# Nanobody variants against DNA polymerase III PolC-type

Target, DNA polymerase III PolC-type (possibly a single domain): MGLDFTAIDFETANSSSASACSVGLARVRDGRVVASEGWLIRPPDGHDRFFEINVGIHGIRASDVDTAQTWSEQLPRLLDFVGDDVLVAHNAGFDMRVLRSACEATGHVPPPARYLCSVHVARKTYDLPSYRLPFVAAAAGHLDFAHHDATADALACAQIVIDAAARAGAGDLIELAMLLGVRIPQIPQPVPASAA

Starting nanobody, numbered sequentially rather than by an antibody scheme: QVQLVESGGGLVQAGGSLRLSCTASGYSLSIYGMAWYRQAPGKERELVAAISRAGGTRYADSVKGRFTISRDNTKNTVSLQMDSLKPEDTAVYYCNAARQYGGPAGIEEFWGQGTQVTVSS

Structure prediction before any mutation:
Amino acid sequence: MGLDFTAIDFETANSSSASACSVGLARVRDGRVVASEGWLIRPPDGHDRFFEINVGIHGIRASDVDTAQTWSEQLPRLLDFVGDDVLVAHNAGFDMRVLRSACEATGHVPPPARYLCSVHVARKTYDLPSYRLPFVAAAAGHLDFAHHDATADALACAQIVIDAAARAGAGDLIELAMLLGVRIPQIPQPVPASAA
Amino acid sequence: QVQLVESGGGLVQAGGSLRLSCTASGYSLSIYGMAWYRQAPGKERELVAAISRAGGTRYADSVKGRFTISRDNTKNTVSLQMDSLKPEDTAVYYCNAARQYGGPAGIEEFWGQGTQVTVSS
């Protein structure tokens, strides 16, 4: 019926996939962004050093997250926002690994969401010298955003998929995937033995 | 409860043609994105052709220019016209219907049981 999903972007404190220090979210309904949120996260113990190269990229320092909720404390808020949506991210393997690793490091089961990579969508939609987020966002008509801010990056990612769907004539995310030849895999879950 | 039924498979000589059809009892296919997939022995299932509700299409590179997917809402059918068939097209062909329904876990997807296409040299 409509193009529906939630775009998600994580920034990380270091090279650990569990080191999420911010999240940005943009909810899309019927091809329009209807909500966005973002917040800082205190990374889990053992994954909470801030590397200077990461800080240089996104501007979030260890002191910025001192009063932020931990992964465990903010996870219900994240899950409430995303609901049952398909998740979309630019280079989505990264963000899904962050989501999975942070859940695992804190004793949570990751959500059973399916996801779509906007890089994969973009490679089938645009002919560009680079598929990094600012280049693709510009091709989609989304200019002058605060790249490396998680909320701004999630919004840009959402606009890319909205534009790609319009160009493809896709009425929902499933049709977009079929027309472009991209997959919508599920985040790996603990699978019960053959009882289904 | 949707049951997709494929028909039109069989044995054909190389260079020949077949037309596969897919329909459903009790449900309108007009609200789904539709596709044909195929699977040869020992190989993974691959997309052959897809058609959106609005009529947009996609084809696998190996069949472009030889196969045509179409839909006819008055007959509740999706068809695959296969021309210039090659032995490499030999496979079980599956009809697929899919749409978003009720959120991300609410992807509604149905598969047919498959129809054999065999192309002899």

All structures and binding effects here were computed, not measured, and may be mistaken.

## Q to F at position 100

Swapping Q to F at position 100, in CDR3, was predicted to be neutral. Q100 had hydrogen-bonded to the backbone of target D4 and L173, and through its own backbone to D172. F100 lost these bonds but added packing against target M1, V86 and I174, while binder R58 lost contact with target G181. Nonpolar contact perhaps offset the missing bonds. The parent sequence stayed unchanged.

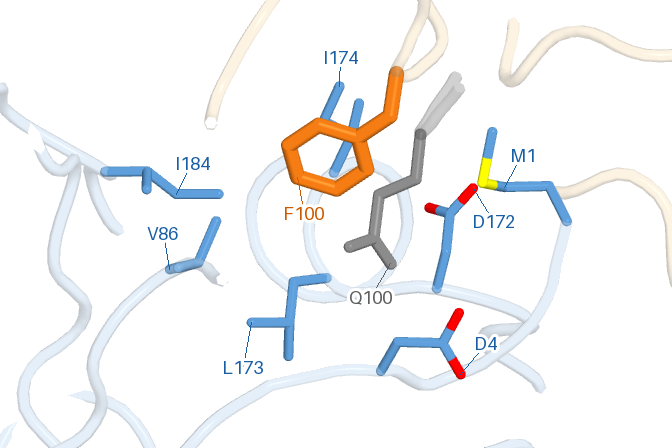
Q to F at position 100, with the old side chain gray, the new one orange, and target residues including D4, V86 and L173 blue. These views use one predicted model apiece and draw its polar contacts as dashes; only those that persist from model to model count as bonds in the text.

## G to F at position 33

G to F at position 33, in CDR1, ranked far worse and was dropped. G33 had only grazed E175 and M178 on a target helix, and the variant could not be placed reliably. A ring probably needed more room than that spot offered.

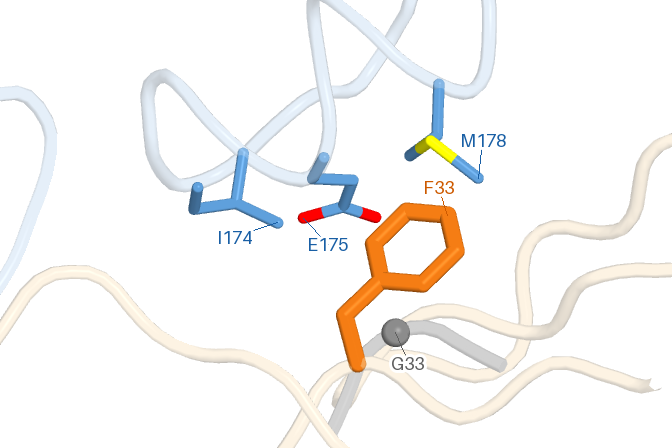
G to F at position 33, with target I174, E175 and M178.

## R to S at position 58

With R to S at position 58, in CDR2, predicted affinity was about the same. R58 had lain against target L179, L180 and G181. The small serine reached only L179, packing on it and hydrogen-bonding to its backbone. The long, charged side chain seemed dispensable, but the swap was not kept.

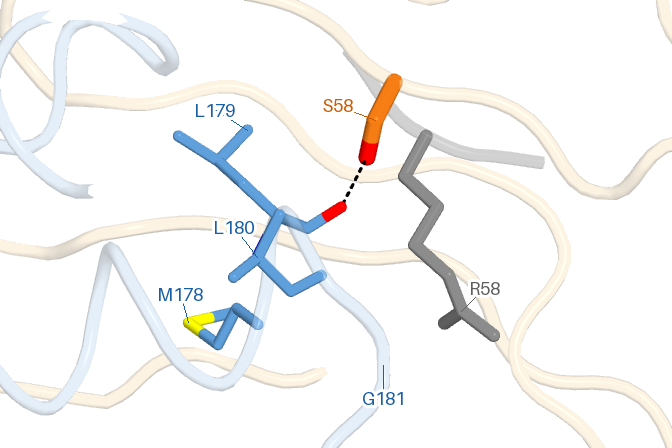
R to S at position 58, with target L179, L180 and G181.

## Q to V at position 100

Changing Q to V at position 100 was predicted to weaken binding greatly. V100 touched target M1, D172 and I174 but lost the glutamine's hydrogen bonds and its packing on L173. Unlike phenylalanine, the short, branched valine may have offered too little surface to compensate. Q100 remained.

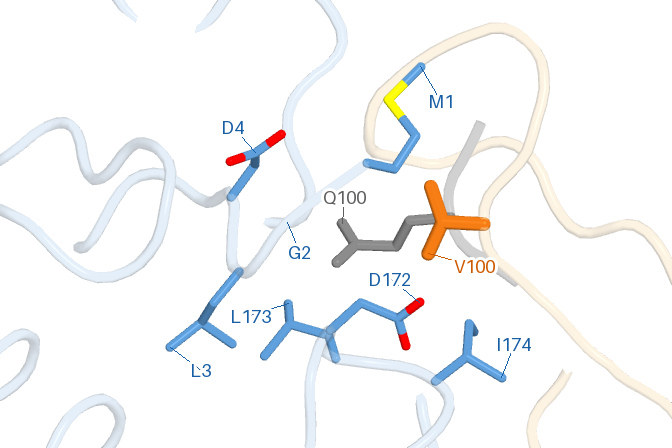
Q to V at position 100, with target M1, D4, D172, L173 and I174.

## R to L at position 53 and G to N at position 103

The variant combining R to L at position 53 (CDR2) with G to N at position 103 (CDR3) ranked far worse and was discarded. No dependable pose emerged. R53 had formed salt bridges with target D172 and E175, which leucine cannot do, whereas G103 had merely brushed target D84. Losing the charge was a plausible cause, though the swaps were not separated.

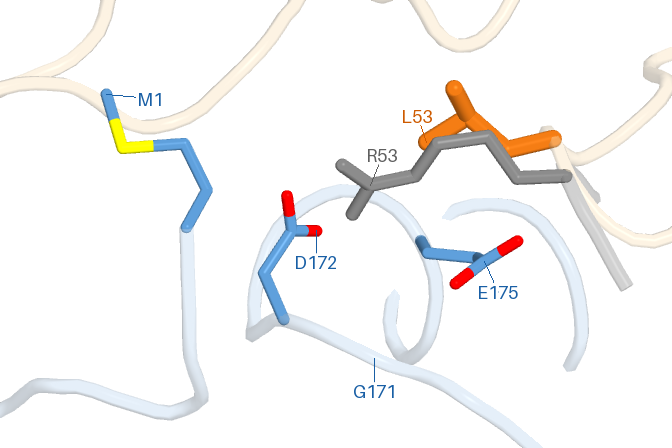
R to L at position 53, with target D172 and E175.

## R to F at position 53 and P to K at position 104

Together, R to F at position 53 and P to K at position 104 (CDR3) were predicted to be strongly deleterious. The binding mode was again uncertain. Phenylalanine offered no charge to target D172 and E175, and replacing P104, which had lightly touched target D84, may have loosened the loop. Either could have mattered, and neither was kept.

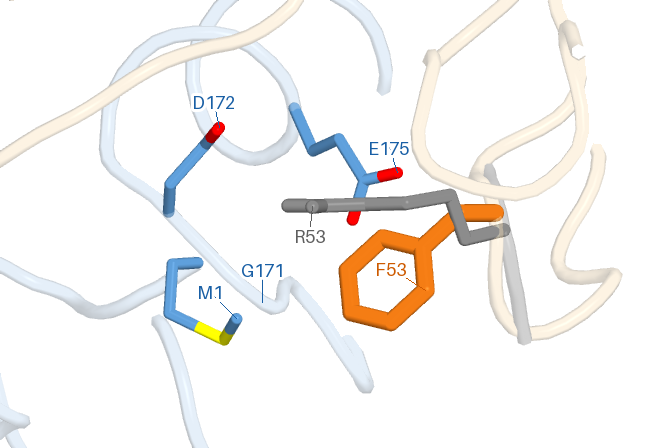
R to F at position 53, laid onto the parent's pose, with target D172 and E175.

## G to D at position 103

G to D at position 103 lowered predicted affinity. Yet D103 replaced a faint contact with target D84 by a salt bridge to R29, on a target strand, and binder A105 gained packing on target D4. These gains did not explain the result, although an added negative charge may have suited the acidic surroundings poorly. The swap was set aside.

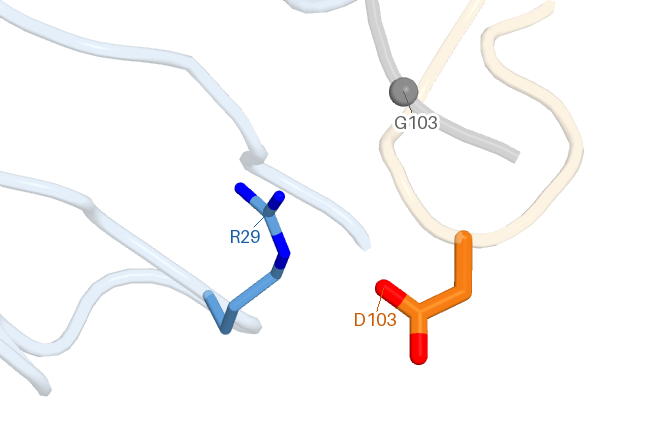
G to D at position 103, with the parent laid onto the new pose and target R29 drawn.

## R to W at position 99

Replacing R with W at position 99, in CDR3, was predicted to weaken binding sharply, so R99 stayed. The arginine had made only marginal contact with target D172 and I174, yet the variant had no trustworthy pose. R99 may have supported the loop's shape or complemented the nearby negative charge.

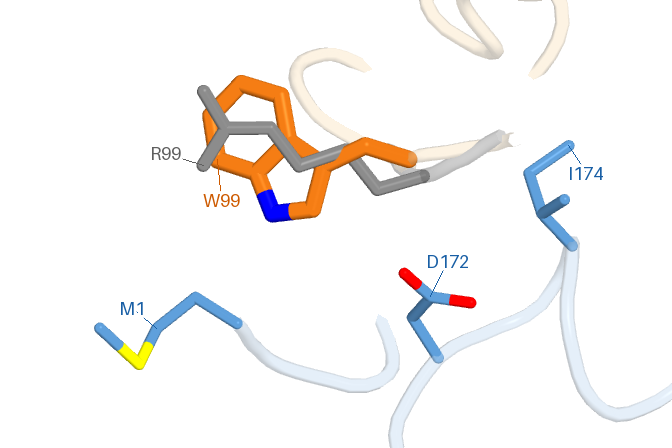
R to W at position 99, laid onto the parent's pose, with target M1, D172 and I174.

## R to F at position 99 and P to R at position 104

Pairing R to F at position 99 with P to R at position 104 ranked far worse, and both were dropped. The complex could not be modelled with confidence, and the light original contacts, R99 with target D172 and I174 and P104 with D84, explained little. The result echoed the earlier aromatic swap at 99, but the proline's loss could also have contributed.

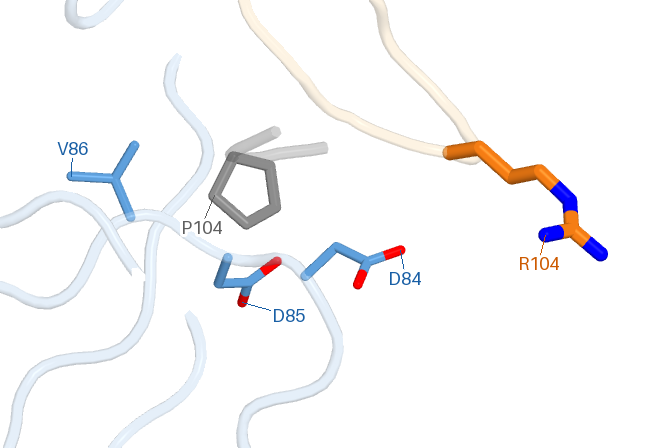
P to R at position 104, laid onto the parent's pose, with target D84, D85 and V86.

## G to A at position 56

G to A at position 56, in CDR2, was predicted to be beneficial. G56 had scarcely reached target L179, while A56 packed against both that helix residue and G169 in a target loop. The added methyl group probably filled a small gap. This variant became the parent sequence.

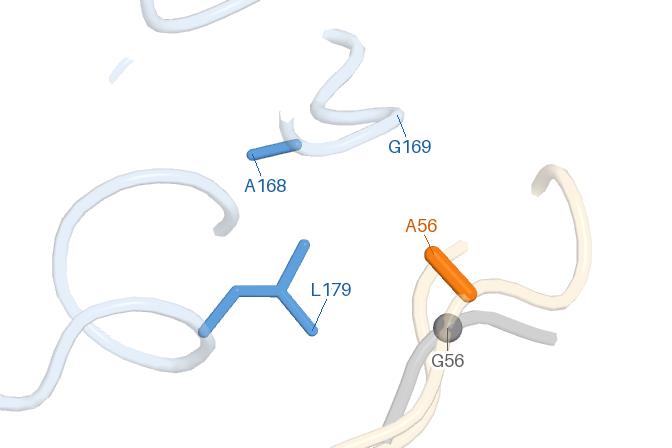
G to A at position 56, with target A168, G169 and L179.

## R to G at position 58 and G to R at position 103

Predicted affinity was higher with R to G at position 58 and G to R at position 103. In the parent, R58 had hydrogen-bonded to the backbone of target M178 and packed on L179 and L180. G58 only skimmed L179, but binder A50 gained packing there. R103 grazed target M1 instead of D84. Less bulk at 58 may have let CDR2 settle, or positive charge at 103 may have suited the acidic surface, but neither swap was tested alone. Both joined A56 in the parent sequence.

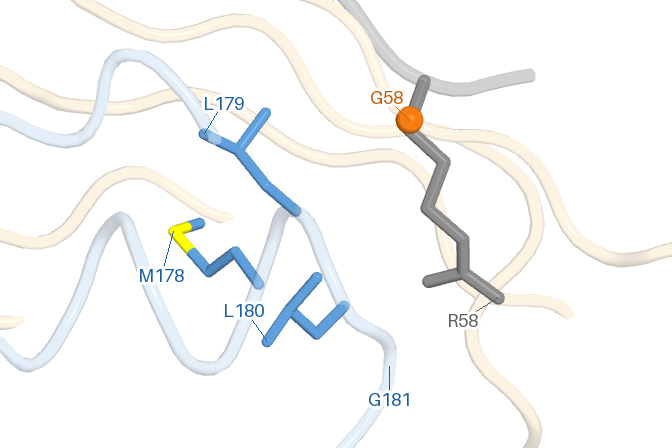
R to G at position 58, with target M178, L179 and L180.

## G to A at position 33 and Q to F at position 100

Combining G to A at position 33 with Q to F at position 100 was predicted to be neutral. A33 packed on target M178, which glycine had hardly reached. F100 again traded hydrogen bonds for contact with target M1, V86 and I174, and binder S52 lost a hydrogen bond that the parent made to the backbone of target G169. Gains and losses appeared to cancel, and the parent sequence stood.

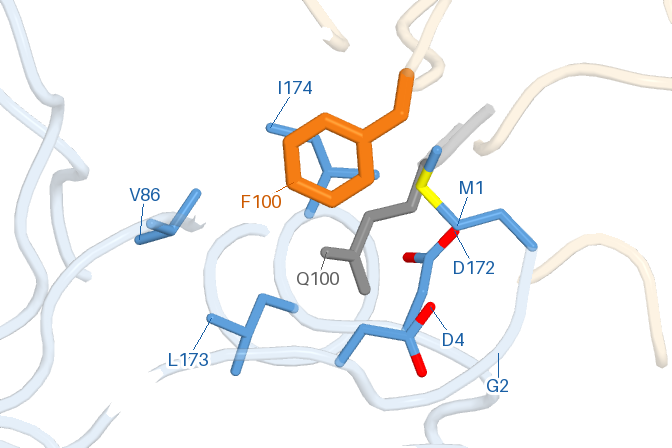
Q to F at position 100 in the double variant, with target M1, V86, L173 and I174.

## Q to F at position 100, with A56, G58 and R103

On this parent, Q to F at position 100 alone ranked worse and was not kept. F100 packed on target V86, D172, L173 and I174, this time without M1, and the hydrogen bonds from binder Q100 and S52 were lost. The comparison suggested that A33 had offset a cost in the previous variant. A swap that had been neutral in the starting sequence thus depended on its background.

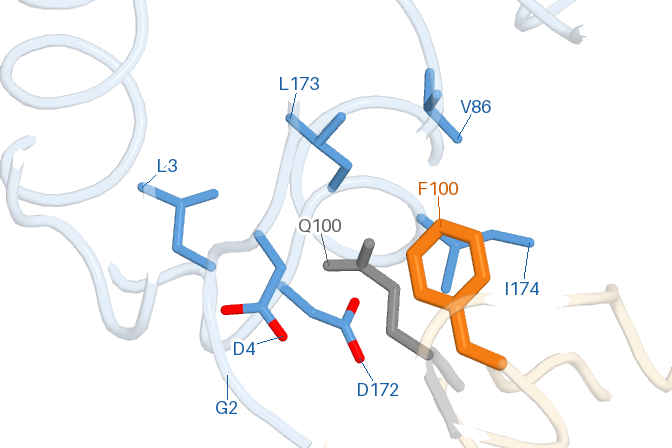
Q to F at position 100, with target D4, V86, L173 and I174.

## G to S at position 102

G to S at position 102, in CDR3, left predicted affinity essentially unchanged. G102 had no persistent target contact and S102 only brushed target D4, consistent with a position at the rim of the interface. Glycine was retained.

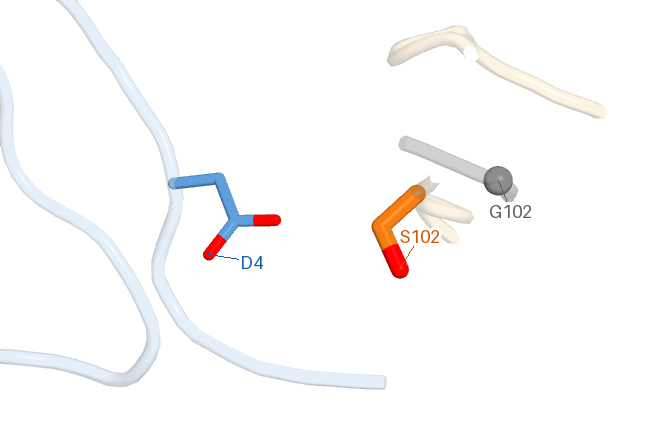
G to S at position 102, with target D4.

## G to A at position 33 and A to S at position 105

The variant with G to A at position 33 and A to S at position 105 (CDR3) ranked about level with the parent sequence. A33 again packed on target M178. Position 105 exchanged packing on target D4 for hydrogen bonds to the backbone of D84, and binder L47 reached target G181. However, binder S52 lost its bond to G169, and Q100 its bond and packing with D172. The contacts seemed redistributed without net gain, and neither swap was kept.

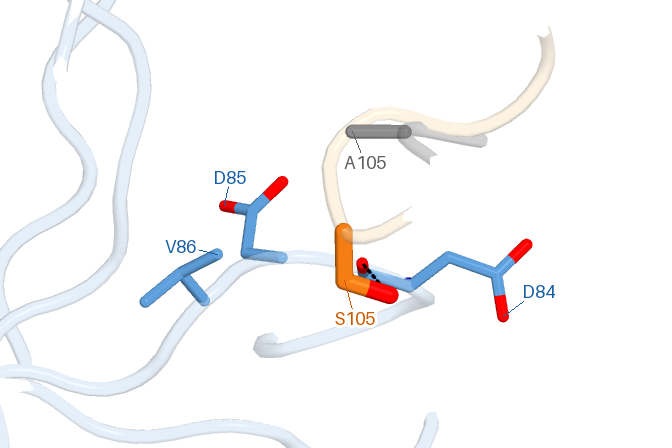
A to S at position 105, with the parent laid onto the new pose and target D84, D85 and V86 drawn.

## A to R at position 98 and P to H at position 104

A to R at position 98 and P to H at position 104, both in CDR3, were together predicted to be strongly deleterious. R98 kept alanine's contact with target M178 and added I174, while H104 packed on target D84 as proline had. Binder R103, however, came close to the like-charged target R29, and the S52 bond to G169 and the Q100 contacts with D172 disappeared. Those losses had also occurred in a neutral variant, so charge repulsion, crowding at 98 or an altered loop seemed likelier causes. Both swaps were dropped.

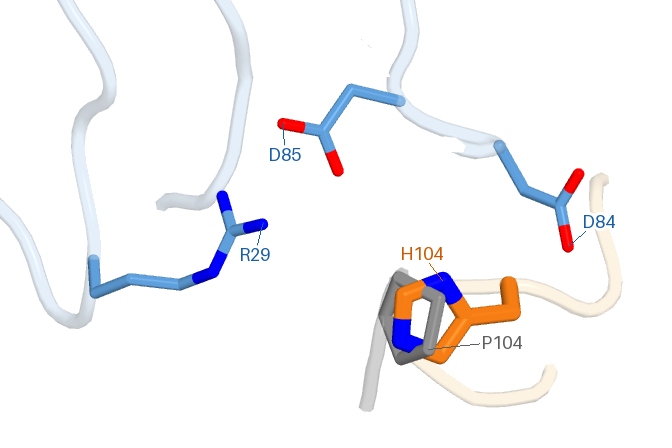
P to H at position 104, with target R29, D84 and D85.

## The resulting design

The best design carried G to A at position 56, R to G at position 58 and G to R at position 103. It ranked far better than the start, with a confidently predicted interface.

Final sequence: QVQLVESGGGLVQAGGSLRLSCTASGYSLSIYGMAWYRQAPGKERELVAAISRAGATGYADSVKGRFTISRDNTKNTVSLQMDSLKPEDTAVYYCNAARQYGRPAGIEEFWGQGTQVTVSS

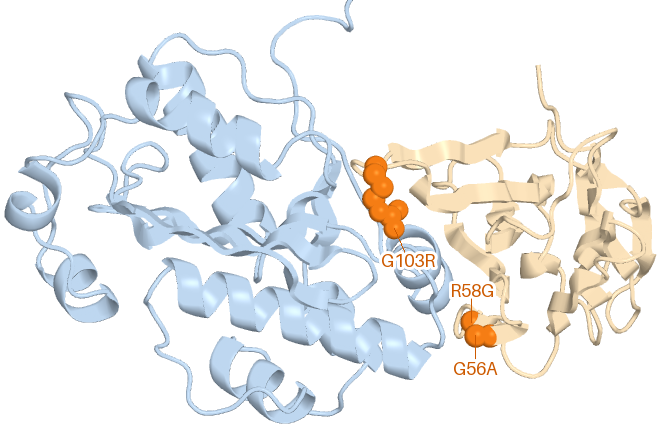
The whole final complex, with the target pale blue, the binder pale orange and the side chains that differ from the start as orange spheres.

## What the predictions favored against this target

The modelled interface centred on the target's D172 to L179 stretch. Its acidic D172 and E175 paired with a long, positive side chain, binder R53. Its nonpolar helix residues met compact ones: binder A50 and A98 on M178, A50 on L179, and I107 on I174 and nearby R114. Small binder residues S52 and A56 engaged target G169, and Q100 supplied hydrogen bonds to the backbone of target D4 and L173. Binder P104 and A105 rested on target D84 and D4, and framework E44 formed a salt bridge with target R183.

The predictions favored keeping these residues and R99, with alanine over glycine at 56, and G58 and R103 as a pair. They disfavored a ring at 33, tryptophan at 99, valine at 100, phenylalanine at 100 alone on the improved sequence, and aspartate at 103. Every variant replacing R53 or P104 ranked far worse, though always alongside another swap. Extra contacts, even a new salt bridge, did not guarantee higher predicted affinity.